# Editing a helical minibinder against an Eikenella DUF302 protein

The surface covered by this 65-residue minibinder lay along an alanine-rich helix near the C-terminus of a DUF302 domain-containing protein from Eikenella. It extended to the target's N-terminal strand on one side and to a neighbouring helix on the other. All structures and effects on binding were computer predictions, not measurements.

Target sequence: MTNPNHLILPSRFGFAETLAVLKQAFAAKQITLFAEIPHSALAAEHGLPLAPASLLIVGHPAKGTPLMQADLLLAAELPLKVLVYEQNGRVQVLYRRVLPLVAGRGLDAAETGAGQIDAATGALIAAALESVPG

Starting binder: MYEELEEMVKEVFEIFKDDPPEEIKLAARGLAKYLVIFYEGYDNYDEVLELILELLEEEAEEDQQ

Modelled complex:
């Protein structure tokens, strides 16, 4: 629970509903879903067991471009990563923070906005997980 | 640190300002939870939440001008 790179929040919804709730929250705030990597569904297509897991790749160029302007190689780590997974019978959501990536490269976090990106993304995910599905 | 909080609150406000008040409160709770997890100066969730709610109200008043 204290991995400085990851925000992990429990979901009160099932696996599929958690995905739907997050996608709706991102769409409502004009955050683009660039890709979904449905790890467990893909594993099942190949006859391999894997606990439910899907990676959402989300973002907005206005927020990500300043990071990549500071260090273009951050493009290998972006857009933002949000994993929905089931562990020990509980559905959880993991958001991979970008602030540690910026700090690890010796960049000025205040000039990149990484802290605000992480805080706002975390708040949005938390709010979505406490909402009433419509 | 306090200046960083104000910037985080401003970003949350811009995302949620067109939502009903109950959704803004959910976002404030989310930000408070995030800060308590990752920022050592924020140890008391209820105190942090109250501060965030106050800052969000200030943003809303400024936005009405």
């Amino acid at each position: 629970m204290t991995n400085p790179n990851h925000l992990i929040l429990p979901s009160r919804f099932g696996f599929a509903e958690t995905l739907a709730v997050l996608k709706q929250a991102f769409a409502a705030k004009q955050i683009t879903l660039f890709a979904e990597i449905p790890h467990s569904a893909l594993a099942a297509e190949h006859g391999l067991p894997l606990a439910p897991a899907s990676l959402l790749i989300v973002g907005h160029p206005a927020k990500g471009t300043p990071l990549m302007q500071a260090d273009l190689l951050l493009a290998a780590e972006l857009p933002l990563k949000v994993l929905v997974y089931e562990q020990n019978g509980r559905v959880q959501v993991l958001y991979r923070r970008v602030l540690p990536l910026v700090a690890g490269r010796g960049l000025d976090a205040a000039e990149t906005g990484a802290g605000q990106i992480d805080a706002a993304t975390g708040a949005l995910i938390a709010a979505a997980l406490e909402s009433v599905p419509g | 640190m306090y200046e960083e909080l104000e910037e985080m609150v401003k970003e949350v406000f811009e995302i949620f300002k067109d939502d009903p008040p109950e959704e803004i409160k959910l976002a404030a709770r989310g930000l408070a939870k995030y800060l308590v997890i990752f920022y050592e100066g924020y140890d008391n969730y209820d105190e942090v939440l109250e501060l965030i709610l106050e800052l969000l109200e200030e943003e809303a008043e400024e936005d009405q001008q």

At the start, binder helix 1 ran past target Gln116, Ala119 and Ala120 toward target Lys29. Helix 2 stretched from target Ala127 and Glu130 to Pro4, His6, Leu7 and Arg97. Each round was applied to the working design, meaning the best so far, and compared with it.

## Helix 2 and its surroundings

Round 1 made the edit Y34R, which scored far below the working design. Binder Tyr34, in helix 2, had rested against target Leu7, Asp118 and Ala119 and hydrogen-bonded to Arg97. With arginine there, the binder could not be placed reliably, so its new contacts were unknown. Plausibly, a flexible, charged chain could not replace the ring's packing and was also repelled by target Arg97.

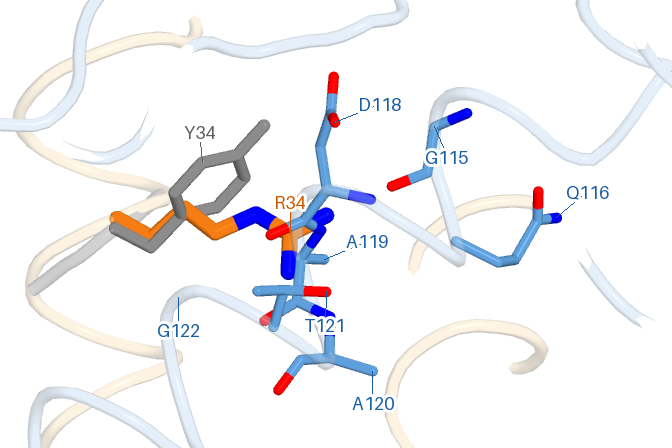
Y34R is overlaid on the earlier pose, with the old side chain gray, the new one orange and target residues, including Asp118, Ala119 and Gly122, blue. Here and below, any dashes link polar atoms that lie close in one sampled model; only those that persist from model to model count as bonds in the text.

Round 2 tried A27S, and the design came out far behind in the prediction. Binder Ala27, in helix 2, had only grazed target Ala123 and Ala127, yet the serine variant had no dependable binding arrangement. Where two helices approach closely, an added hydroxyl may find neither room nor a hydrogen-bond partner, which could explain so large an effect.

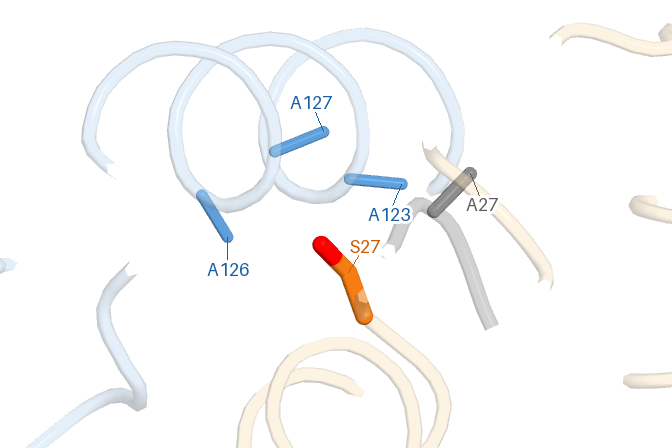
A27S is shown beside target Ala123, Ala126 and Ala127.

Round 3 combined E7R+L26V+K33Y and was inferior by the score. In helix 1, binder Arg7 lay against target Gln116 as Glu7 had. In helix 2, the shorter Val26 kept target Ala127 but lost Glu130, while Tyr33 leaned on target Leu9, where lysine had only brushed Leu9 and Glu130. The shorter reach at position 26 may have mattered, but no edit was isolated.

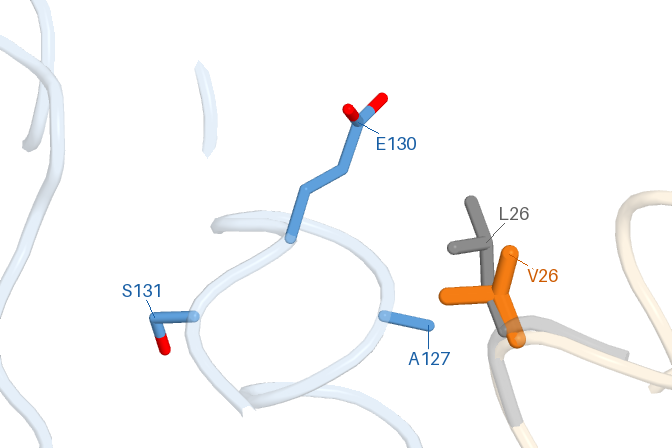
L26V is shown with target Ala127, Glu130 and Ser131.

With F38M in round 4, the modelled interface improved, and this became the working design. Near the end of helix 2, binder Met38 covered target Pro4, His6, Leu7 and Arg97, just as phenylalanine had. Elsewhere, binder Glu11, Lys33 and Ile37 gained packing against target Gln116, Leu9 and Leu7, respectively, while binder Met8 lost target Gln116 and binder Phe16 lost target Ala127. Flexible methionine may have filled the same patch while letting the helices settle differently.

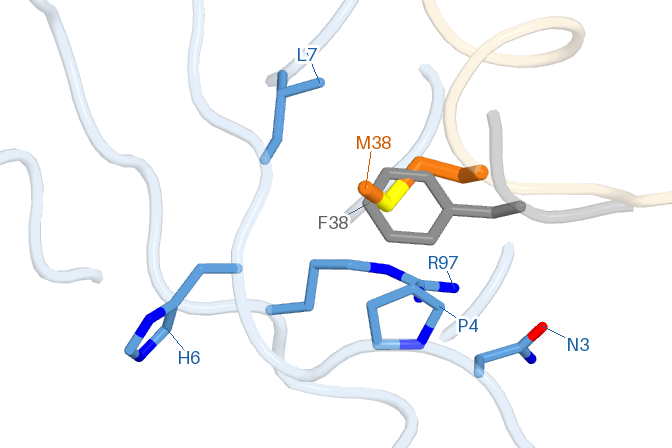
F38M is shown among target Asn3, Pro4, His6, Leu7 and Arg97.

## Helix 3 and the middle of helix 2

Round 5 introduced E61K, which scored about level with the working design and was not kept. Binder position 61, in helix 3, had no persistent contact with the target as either glutamate or lysine. The reversed charge presumably faced solvent.

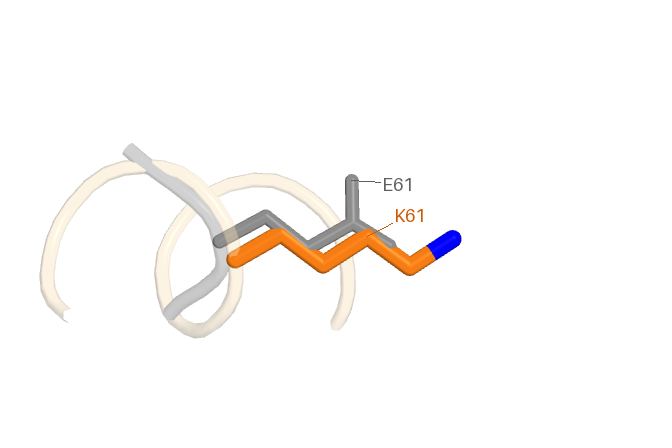
E61K is shown with no target residue near enough to draw.

In round 6, Y34F scored below the working design. Binder Phe34 still met target Leu7, Asp118 and Ala119, but the hydrogen bond to target Arg97 and the packing against Gly122 were gone. Since the two side chains differ only by a hydroxyl, this suggested that tyrosine's polar tip contributed something the ring alone could not.

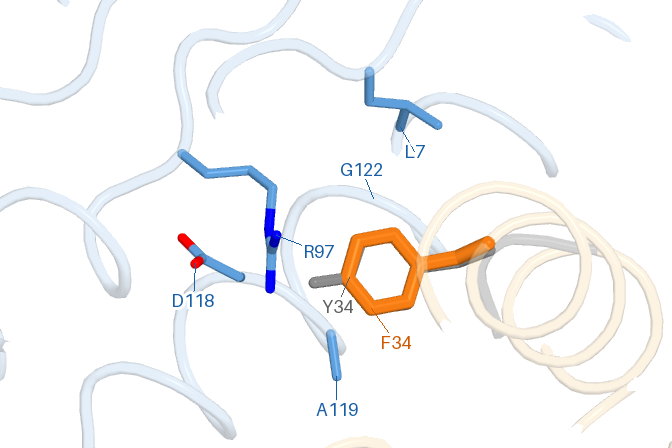
Y34F is shown with target Leu7, Arg97, Asp118, Ala119 and Gly122.

## Helix 1 and the charged rim

Round 7 tested I15M, which came out ahead in the prediction and was carried forward. Binder Ile15, late in helix 1, had packed only against target Lys29. Met15 kept that contact and also reached target Ala120 and Leu124. The longer, unbranched side chain probably spanned a gap to this nonpolar surface, and methionine also tends to suit helices better than beta-branched isoleucine.

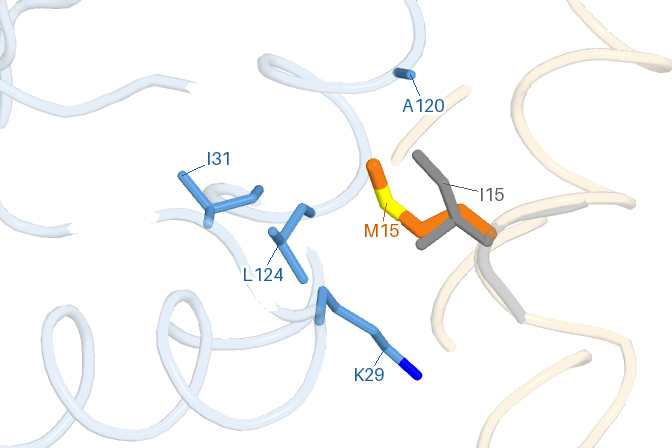
I15M is shown beside target Lys29, Ile31, Ala120 and Leu124.

Round 8 made E11A alone, and the prediction was essentially unchanged, so glutamate stayed. Binder Glu11, in helix 1, had formed a salt bridge with target Lys63 and touched Gln116 and Ala120. Alanine retained only Gln116, and binder Val12 also lost target Ala120. Exposed salt bridges often barely repay the cost of shedding water, which may be why this one was dispensable.

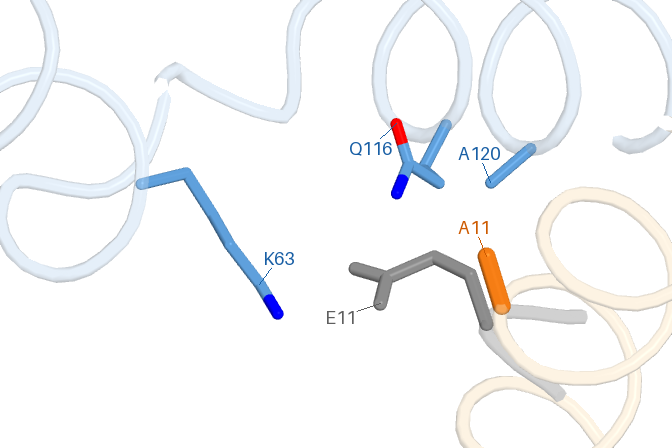
E11A is shown with target Lys63, Gln116 and Ala120.

Round 9 brought E11A+K33R+L53R, which roughly tied with the working design and was set aside. Binder Ala11 again gave up target Lys63, and both it and Val12 lost target Ala120. Binder Arg33 preserved lysine's packing against target Leu9 and its salt bridge to Glu130, while binder Arg29 gained a bridge to that same glutamate. Position 53, in helix 3, stayed off the interface. Trading ion pairs brought no evident net benefit.

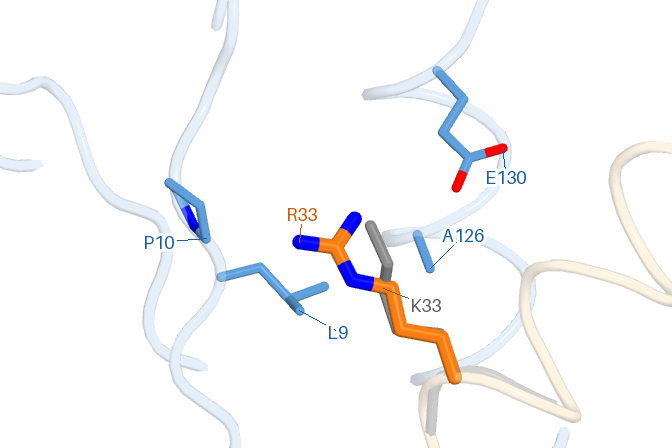
K33R is shown near target Leu9, Pro10, Ala126 and Glu130.

After E11A+A32V+Y42P in round 10, the modelled interface deteriorated. The losses around binder Ala11 recurred, and binder Ile37 gained target Leu9. Neither position 32 in helix 2 nor position 42 in the following loop engaged the target steadily, before or after, so the contacts did not explain the decline. Because E11A alone had been neutral, the valine or proline may have strained the binder's own fold.

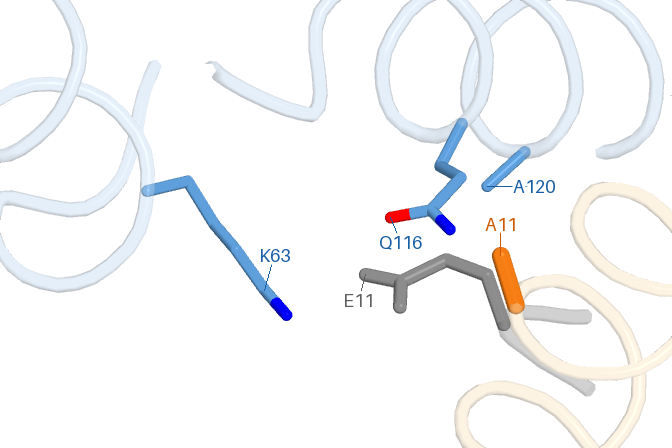
E11A is shown facing target Lys63, Gln116 and Ala120.

## The central face and its edges

Round 11 joined V12L+L31R+Y34I, and the result was far inferior by the score. Binder Val12 had contacted target Ala120, binder Leu31 had contacted target Ala119, and binder Tyr34 had spanned target Leu7, Arg97, Asp118, Ala119 and Gly122. No trustworthy placement emerged for the variant. Removing the tyrosine and putting a charge against a nonpolar surface were both plausible causes, though their effects could not be separated from each other or from V12L.

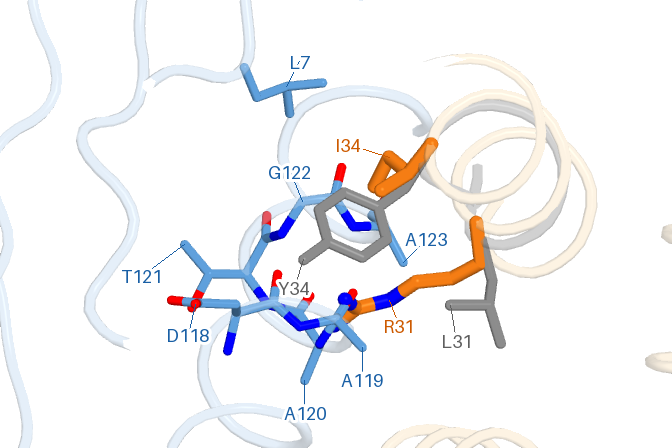
Y34I and L31R are overlaid on the earlier pose, near target Leu7, Asp118, Ala119 and Ala123.

Round 12 tried E3K, which made no appreciable difference to the score and was not adopted. Near the start of binder helix 1, neither Glu3 nor Lys3 held a lasting contact with the target, consistent with a position indifferent to the sign of its charge.

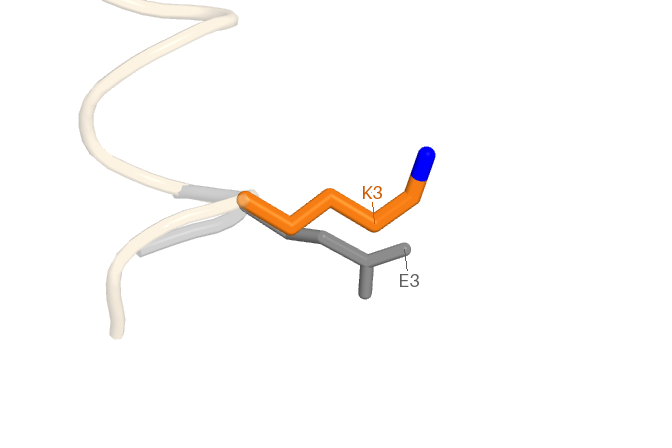
E3K is shown without target residues, as none lay close enough.

Round 13 took K33R by itself and finished about even, leaving lysine in place. Either residue at this helix 2 position lay against target Leu9 and paired with target Glu130. Both offer a hydrocarbon stem with a positive tip, which probably made them interchangeable here.

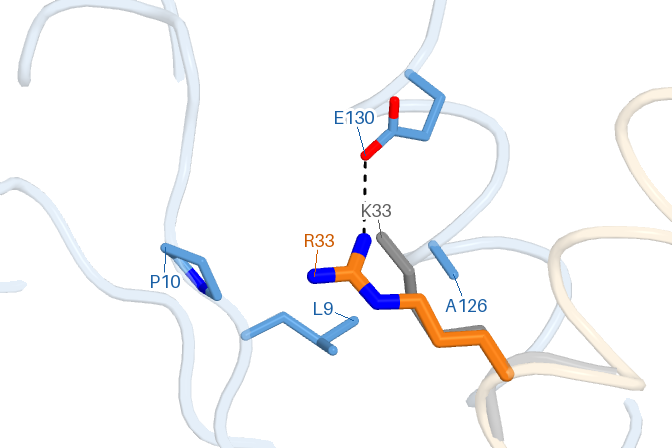
K33R is shown alongside target Leu9, Pro10, Ala126 and Glu130.

In round 14, E11D+G30S+L31R came out far behind in the prediction. Binder Gly30, in helix 2, had skimmed target Gly122, Ala123, Ala126 and Ala127, with binder Leu31 against target Ala119 and binder Glu11 bridging to target Lys63. The variant's position was too uncertain to read contacts from. Since position 11 had tolerated alanine, crowding by Ser30 or burial of Arg31 seemed likelier causes than Asp11, but none was tested alone.

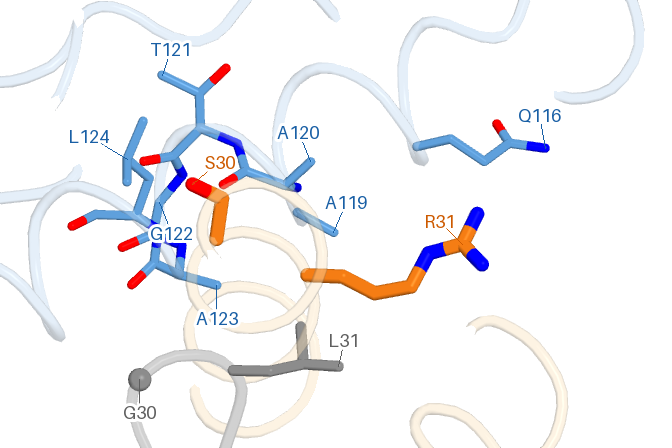
L31R and G30S are overlaid on the earlier pose, beside target Ala119, Ala120, Gly122 and Ala123.

## Helix 1 opposite target Gln116

Round 15 introduced V12P, which scored below the working design. Binder Pro12 kept valine's contact with target Ala120 and added Ala119. Binder Glu11 gained packing against target Lys63, while binder Glu7 lost target Gln116. These shifts did not clearly account for the outcome. Proline lacks the backbone NH needed for helical hydrogen bonding, so it probably disturbed helix 1.

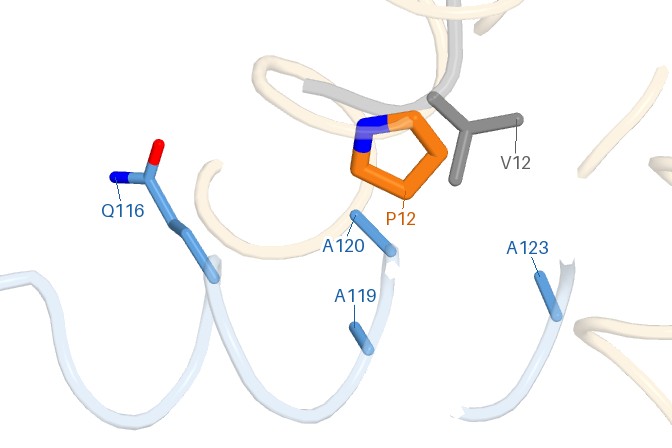
V12P is shown with target Gln116, Ala119, Ala120 and Ala123.

Round 16 combined E3K+M8G+E11A, which was superior by the score and became the working design. Binder Lys3 remained off the interface, and Gly8 only brushed target Ala119, where methionine had packed. Binder Ala11 kept target Gln116 but lost Lys63 and Ala120, and binder Val12 lost target Ala120 too. Meanwhile, binder Glu7 reached target Gly115, and binder Tyr39 gained a hydrogen bond to target Arg97.

E3K and E11A had each been neutral alone, which pointed to M8G or to the combination, but M8G was never isolated. Less bulk on helix 1 may have let the binder seat itself better, despite glycine's usual cost in a helix.

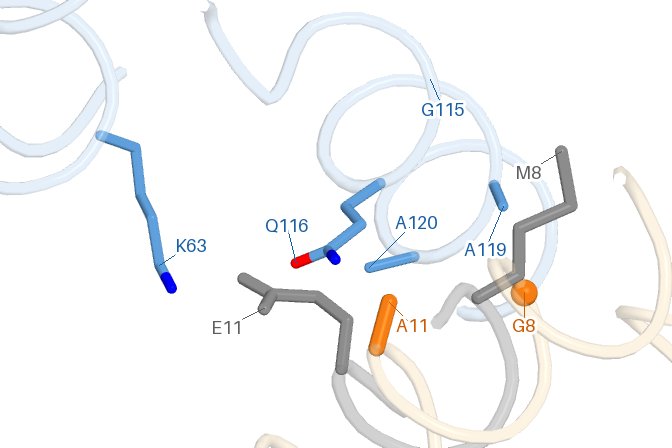
E11A and M8G are shown near target Lys63, Gly115, Gln116, Ala119 and Ala120.

## The whole interface

The best design came from round 16. It carried E3K+M8G+E11A+I15M+F38M, scored far above the starting binder and had a confidently predicted interface.

Final binder: MYKELEEGVKAVFEMFKDDPPEEIKLAARGLAKYLVIMYEGYDNYDEVLELILELLEEEAEEDQQ

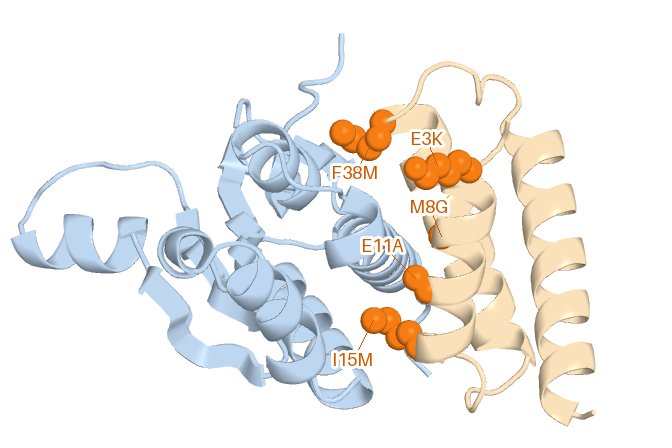
The final complex is shown with the target pale blue, the binder pale orange and side chains that differ from the start as orange spheres.

The predictions favored tyrosine at binder position 34, with its ring against target Leu7, Asp118 and Ala119 and its hydroxyl available to Arg97. They preferred flexible, nonpolar methionine at position 38, over the target's N-terminal patch, and at position 15, reaching target Ala120 and Leu124. Binder Phe16 and Asp19 also engaged target Lys29, though neither was edited. Lysine and arginine served about equally at position 33, beside target Glu130. Small residues at positions 8 and 11 were favored as part of a combination, while charge reversals at positions 3 and 61 mattered little alone.

The predictions disfavored replacing binder Tyr34, placing proline within helix 1, and exchanging Ala27 for even a small polar residue. Less certainly, because the evidence came from combined edits, they favored keeping binder Gly30 small and Leu31 nonpolar, so that the face meeting the target's alanine-rich helix stayed close-fitting and uncharged.